Fitting a nanobody to a DUF1488 protein

How does a binder grip a surface where greasy side chains lie among amides and exposed backbone? It must cover the nonpolar patches while replacing the hydrogen bonds that polar groups lose when water leaves. That is the problem posed by our target, a DUF1488 domain-containing protein from Caballeronia. None of these binders has been made or tested; structures and binding outcomes alike are computed.

Target sequence: MTFCQIMTSKPEINANISADSASVSFIALSRNNAIQCIITRKALEQCFWVPAGASDARLLKALLDGYERISARAHRKFLAHPASSIRLDVIDFAS

Starting nanobody: DVQLVESGGGLVQPGGSLRLSCAASGRTSSIKAMGWFRQAPGKEREFVVAIFWNGLTADAVSLEGRFTISRDNAKNTVYLQINSLRPEDTAVYYCASKVRLPVFFSLDEDTFDYWGQGTLVTVSS

The predicted pose of the binder on its target:
């Protein structure tokens, strides 16, 4: 079972961490439009204040804390390059 | 195809909790997502929460996390846990399913393929 759910005072985001813990799958929701997405551990570590080697729970917290920014980027990436998969990596958060 | 049957509706007091069930039958292997909508008297049906074939979920932000979906794959059943019930949660709750799930998709009601008959939840004032 690769699911991890974090109890917080905000709405929870369910996500699926890959078996090698290198990526996190989630749904990027914007209004009623949704994108099936993956974000890499490296993106969370380098762009969302996750210490290297942090726990799966810490990765999920970073996804929750940054969800609006991450979801917006996923939607912009899909609009620019519609594809059969959307993967967010460090480059997607570099300005 | 797919048949969906909701159960668990009823009368509850404000602040209470309720668990709804939706049992799927028929071609259940074709199901890519299951979710819940609700329709209050005089209002349009609105999205509540969904669970996807890979276990991911999406929920309406306006409901403040009070609505949680879970799934029992052995029973082909999804559940809706409703906590901290308020009078405005009074509605008919519908189970719905999608049999296609592209990378970009909509949660609008007209994109769901199969629907249950609904179960009434009444929160007394």
């Amino acid at each position: 079972m690769t699911f991890c759910q974090i109890m917080t005072s905000k709405p929870e985001i369910n996500a699926n961490i890959s078996a090698d813990s290198a990526s996190v799958s989630f749904i990027a929701l914007s209004r009623n439009n949704a994108i099936q997405c993956i974000i890499t551990r490296k993106a969370l570590e380098q762009c969302f204040w996750v210490p290297a080697g942090a726990s799966d729970a810490r990765l999920l917290k970073a996804l929750l804390d940054g969800y609006e920014r991450i979801s917006a980027r996923a939607h912009r990436k899909f609009l620019a390059h519609p594809a059969s998969s959307i993967r967010l990596d460090v480059i997607d958060f570099a300005s | 195809d797919v048949q969906l049957v909701e159960s668990g509706g009823g009368l509850v007091q404000p602040g209470g909790s309720l668990r709804l069930s939706c049992a799927a039958s028929g071609r259940t292997s074709s199901i890519k997502a299951m979710g819940w909508f609700r329709q209050a008297p005089g209002k349009e049906r609105e999205f509540v929460v969904a669970i996807f074939w890979n276990g991911l979920t999406a929920d309406a932000v306006s409901l403040e996390g009070r609505f949680t979906i879970s799934r029992d794959n052995a029973k082909n059943t999804v559940y809706l846990q409703i906590n901290s019930l308020r009078p405005e949660d009074t509605a008919v709750y519908y189970c719905a399913s999608k049999v296609r799930l592209p990378v970009f998709f909509s949660l609008d009601e007209d994109t769901f393929d199969y629907w249950g008959q609904g179960t009434l939840v009444t929160v007394s004032s």

Numbering is sequential along each chain, without an antibody scheme. Initially, the binder's CDR2 loop lies around target Asn14 and Ile27, while its CDR3 loop follows target Asn32 through Gln36. Each variant carries one mutation of the template, the best design so far.

Problem: Does the Val103 to Gly variant hold on to the target more tightly?

Solution: Seemingly not; its predicted grip loosens greatly. In CDR3, Val103 pairs its backbone with target Gln36 and rests against Ser84 and Ser85. With glycine, no reliable pose emerges, perhaps because the loop loses both packing and stiffness.

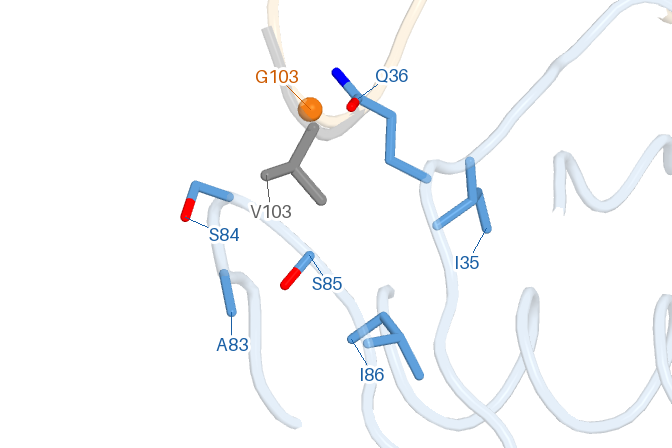
Val103 to Gly, with old in gray, new in orange, and target residues including Gln36, Ser84 and Ser85 in blue. These views use one predicted model apiece and draw its polar contacts as dashes; the text goes by what most predictions agree on, which may be fewer bonds.

Problem: Is the Thr57 to Tyr variant a stronger binder?

Solution: Yes, it is predicted to be stronger, and it becomes the template. Threonine at this CDR2 position touches only target Asn14. Tyrosine also reaches Ile13, and a backbone hydrogen bond to Asn14 appears. The broad ring probably seats better along this target loop.

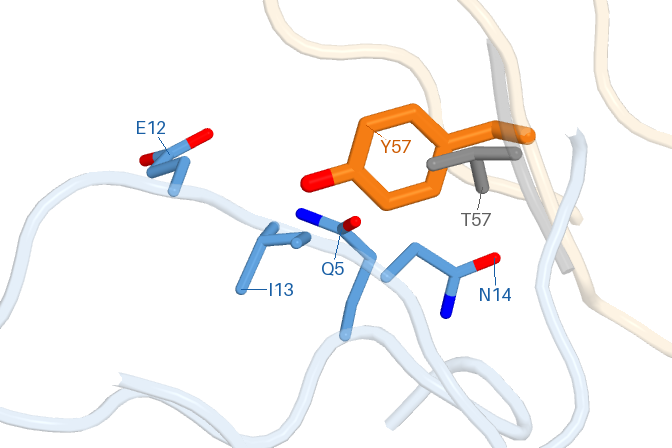
Thr57 to Tyr beside target Glu12, Ile13 and Asn14.

Problem: How should the Ala33 to Leu variant rank against the template?

Solution: Below it in predicted binding. Neither residue at this CDR1 position keeps a lasting contact with the target, so the contacts leave the decline unexplained.

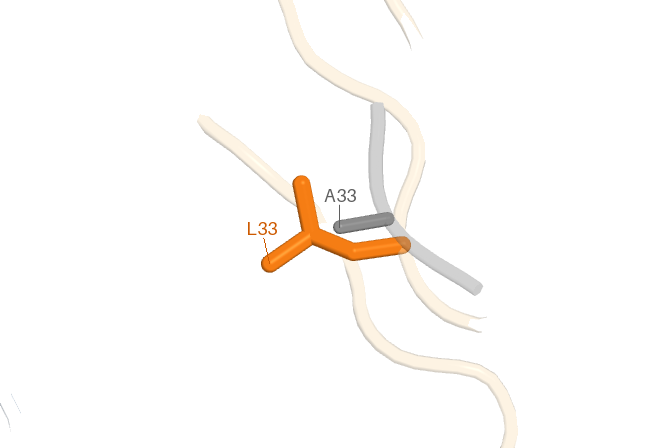
Ala33 to Leu, with no target residue near enough to draw.

Problem: Would dropping Phe104 to Tyr from the panel mean missing a better binder?

Solution: No, drop it; computed binding declines. Either ring in CDR3 lies against target Asn33, Ile35 and Phe78. Tyrosine adds a hydrogen bond to Asn33, but the binder shifts and its Leu107 stops packing against target Asn32. Accommodating the hydroxyl apparently costs more than the bond repays.

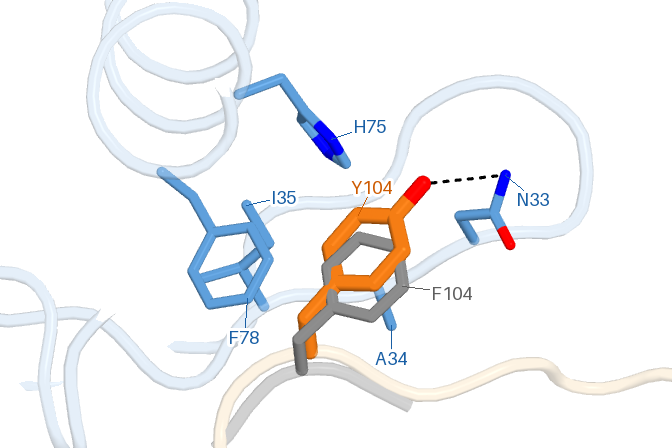
Phe104 to Tyr beside target Asn33, Ile35 and Phe78.

Problem: For the Ser106 to Val variant, which way does binding move?

Solution: Sharply downward in the prediction. Ser106 in CDR3 only grazes target Asn32 and Asn33, yet valine leaves the binder without a dependable placement. This stretch of loop may need a small or polar residue.

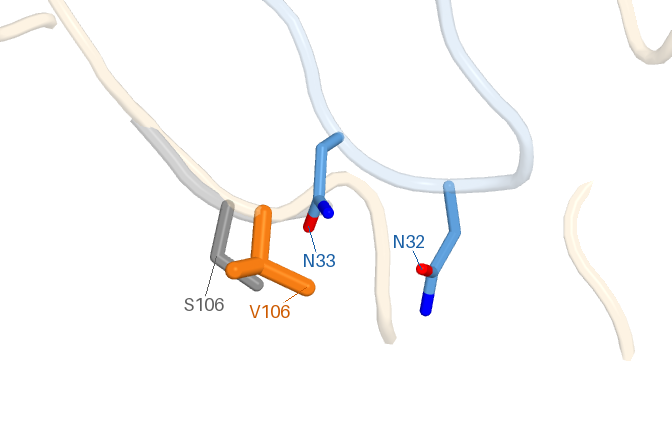
Ser106 to Val beside target Asn32 and Asn33.

Problem: Does the Tyr57 to Gln variant grip the target more tightly?

Solution: Seemingly not; its modelled grip is far looser. Tyrosine's contacts with target Ile13 and Asn14 vanish, and glutamine meets target Met7 instead. The pose moves, and binder Leu56 loses target Asn16. A flexible amide seems a poor substitute for the flat ring.

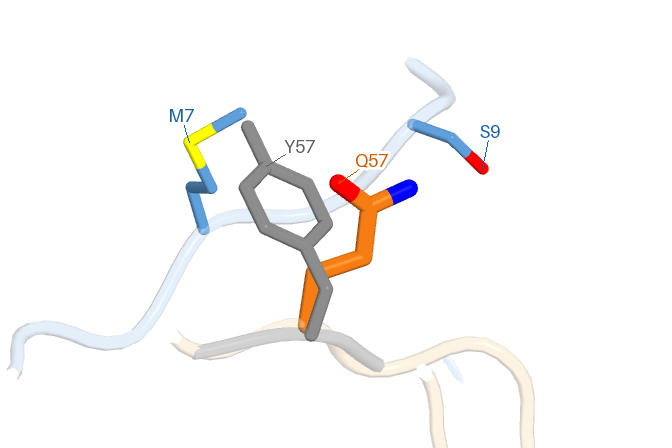
Tyr57 to Gln near target Met7 and Ser9, with the old binder laid onto the new pose.

Problem: Is the Asp59 to Ser variant a stronger binder?

Solution: Yes, stronger by prediction, and it is the new template. Aspartate in CDR2 merely brushes target Leu29, whereas serine hydrogen-bonds to the backbone of target Glu12, including through its own backbone. Binder Val103 also gains packing against target Gln36. Removing a negative charge plausibly eases the approach to the acidic Glu12.

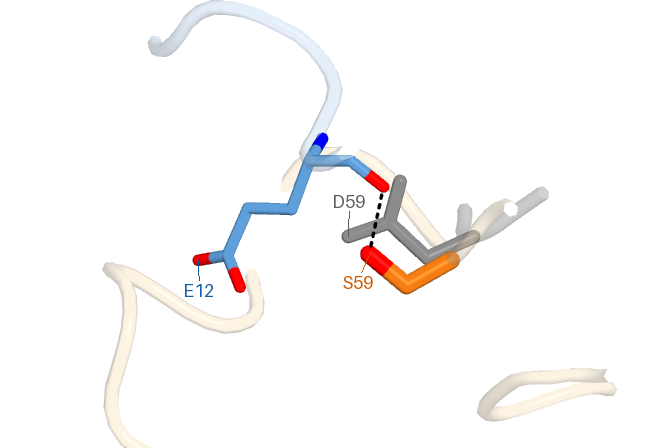
Asp59 to Ser beside target Glu12.

Problem: Where should the Tyr57 to Thr variant rank against this template?

Solution: Below it in computed binding. Threonine touches and hydrogen-bonds to target Asn14 but gives up Ile13. Binder Ala58 also loses packing with target Ile27, as does binder Val103 with target Gln36. Polar bonding apparently cannot replace the ring's coverage.

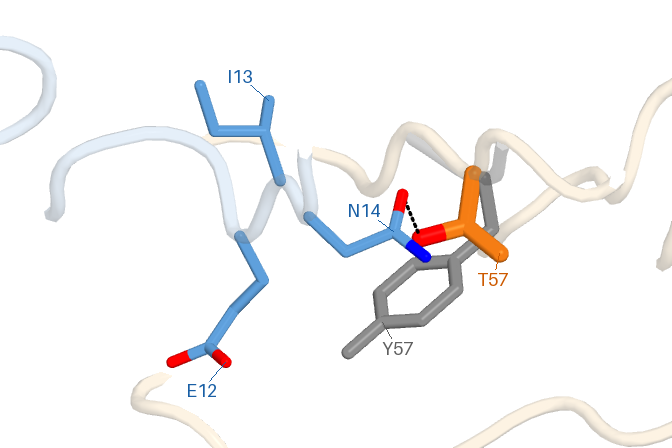
Tyr57 to Thr beside target Glu12, Ile13 and Asn14.

Problem: Suppose we leave Val103 to Asn off the panel. Do we miss a better binder?

Solution: No; binding is expected to decline. Asparagine preserves the backbone pairing with target Gln36 but loses valine's packing against Gln36, Phe78, Ser84 and Ser85. Together with the glycine result, this suggests that valine's nonpolar, strand-favoring side chain matters in its own right.

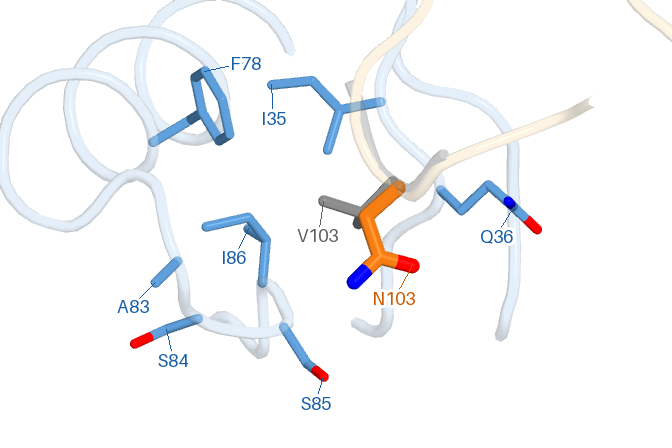
Val103 to Asn beside target Gln36, Phe78, Ser84 and Ser85.

Problem: In which direction does the Ala58 to Leu mutation move binding?

Solution: Upward: predicted binding improves, and this variant becomes the template. Alanine in CDR2 touches target Ile27 and Leu29. Leucine keeps Leu29 and exchanges Ile27 for Pro11, probably burying more nonpolar surface as it bridges a target strand and loop.

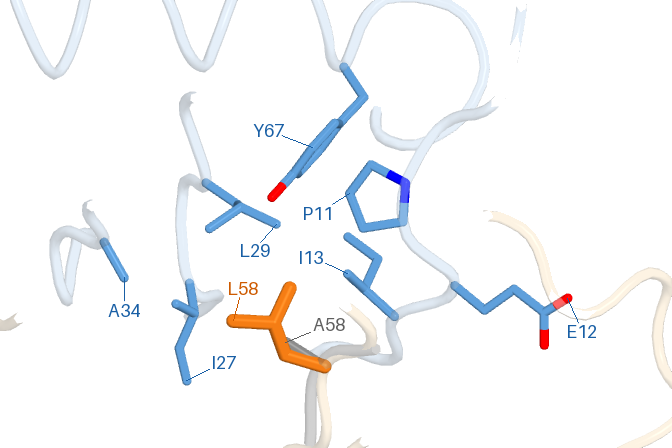
Ala58 to Leu beside target Pro11, Ile27 and Leu29.

Problem: Does the Ser106 to Leu variant hold the target more firmly?

Solution: Seemingly not; its computed hold is far weaker. Serine's glancing contact with target Asn32 and Asn33 gives way to a complex with no trustworthy pose. Leucine echoes valine, though we cannot tell whether added bulk or the missing hydroxyl is responsible.

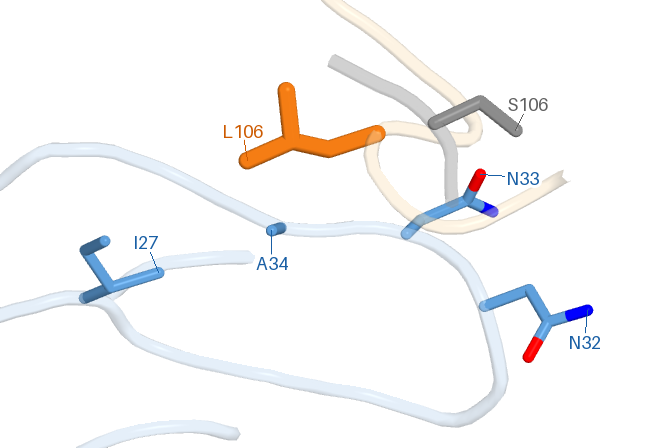
Ser106 to Leu near target Asn32, Asn33 and Ala34, with the variant laid onto the earlier design's pose.

Problem: With Leu58 now in the binder, is the Tyr57 to Thr variant stronger?

Solution: No, it is predicted to be much weaker. Tyrosine now lies along target Glu12, Ile13 and Asn14, which threonine scarcely reaches. Hydrogen bonds also disappear from binder Gly55 to target Asn14, and from binder Ser59 and Glu64 to target Glu12. The same mutation costs more here, perhaps because more of the interface now depends on the ring.

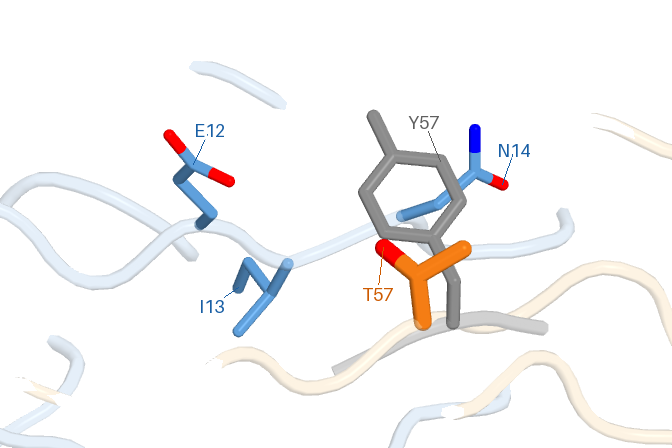
Tyr57 to Thr with target Glu12, Ile13 and Asn14.

Problem: How should the Pro102 to Tyr variant rank against the template?

Solution: Far below it in modelled binding. This CDR3 position keeps its backbone hydrogen bond to target Gln36, but binder Leu101 loses its bond and packing there, and binder Glu64 loses its bond to target Glu12. Proline's constrained ring may hold the loop in a suitable shape.

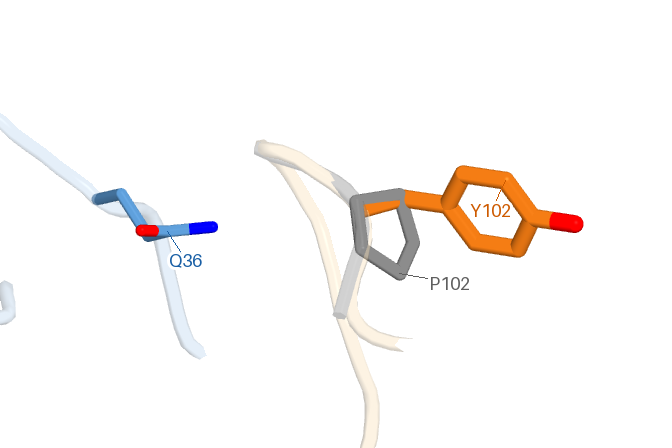
Pro102 to Tyr beside target Gln36.

Problem: Would setting aside Leu58 to Gly cost us a better binder?

Solution: No; predicted binding falls steeply. Leucine's packing with target Pro11 and Leu29 dwindles to faint contact with Glu12, Ile13 and Leu29. Binder Ser59 loses a hydrogen bond to target Glu12, and binder Leu101 and Val103 lose packing with target Gln36 and Phe78, respectively. Leucine's bulk seems to steady both binding loops.

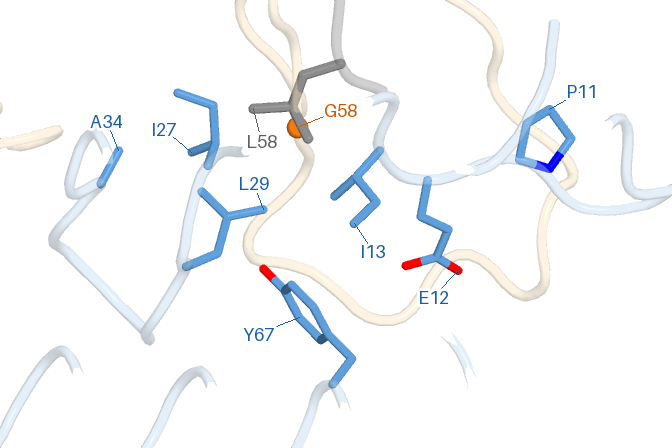
Leu58 to Gly beside target Pro11, Glu12, Ile13 and Leu29.

Problem: For the Phe52 to Tyr variant, what is the direction of any change in binding?

Solution: Downward: computed binding deteriorates greatly. Phe52 in CDR2 sits against target Ile27, while the tyrosine variant finds no convincing pose. A hydroxyl may lack room or a polar partner beside that hydrocarbon side chain.

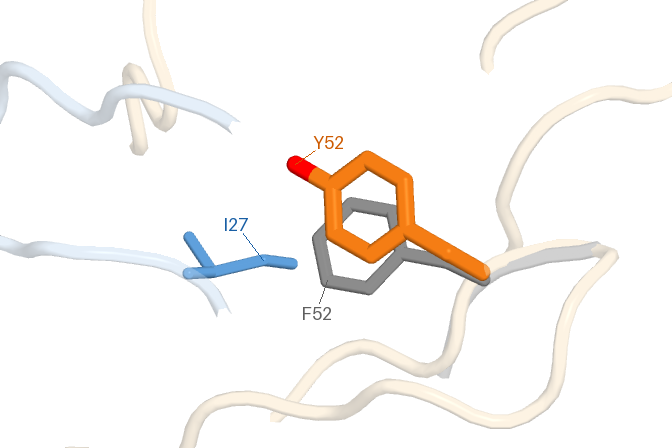
Phe52 to Tyr beside target Ile27.

Problem: Does the Leu101 to Met variant hold on more tightly?

Solution: Seemingly not; its predicted grip is much looser. Leu101 in CDR3 leans on target Gln36 and makes a backbone hydrogen bond to it, while methionine keeps no stable contact. Binder Asn54 and Leu56 also lose contacts with target Asn16, as does binder Phe105 with target Ile27. Both side chains are nonpolar, so leucine's branched shape probably matters.

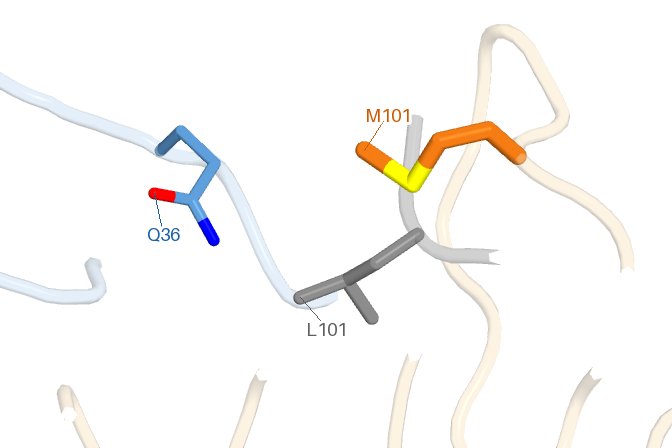
Leu101 to Met beside target Gln36.

The best design overall combines Thr57 to Tyr, Ala58 to Leu and Asp59 to Ser. It is predicted to bind far better than the starting nanobody, with a confidently modelled interface.

Final nanobody: DVQLVESGGGLVQPGGSLRLSCAASGRTSSIKAMGWFRQAPGKEREFVVAIFWNGLYLSAVSLEGRFTISRDNAKNTVYLQINSLRPEDTAVYYCASKVRLPVFFSLDEDTFDYWGQGTLVTVSS

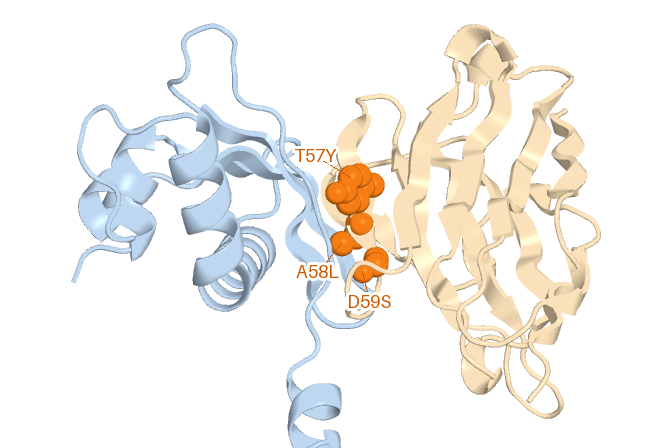
The whole final complex, with the target pale blue, the binder pale orange, and side chains that differ from the start as orange spheres.

What, then, does this target want? In CDR2, the predictions favor a broad ring at 57 along target Glu12 to Asn14, a substantial nonpolar side chain at 58 between target Pro11 and Leu29, and a small, neutral hydrogen-bonding residue at 59 facing the target's Glu12 backbone. In CDR3, they favor keeping Leu101, Pro102 and Val103, whose backbones engage target Gln36, and keeping serine at 106. Binder Phe105 also pairs with target Ala34, though no variant probes it.

The predictions argue against adding hydroxyls to binder Phe52 or Phe104, placing larger nonpolar residues at 33 or 106, or cutting 58 or 103 down to glycine. They favor backbone hydrogen bonds supported by well-fitted side chains, and disfavor a new hydrogen bond bought at the expense of packing.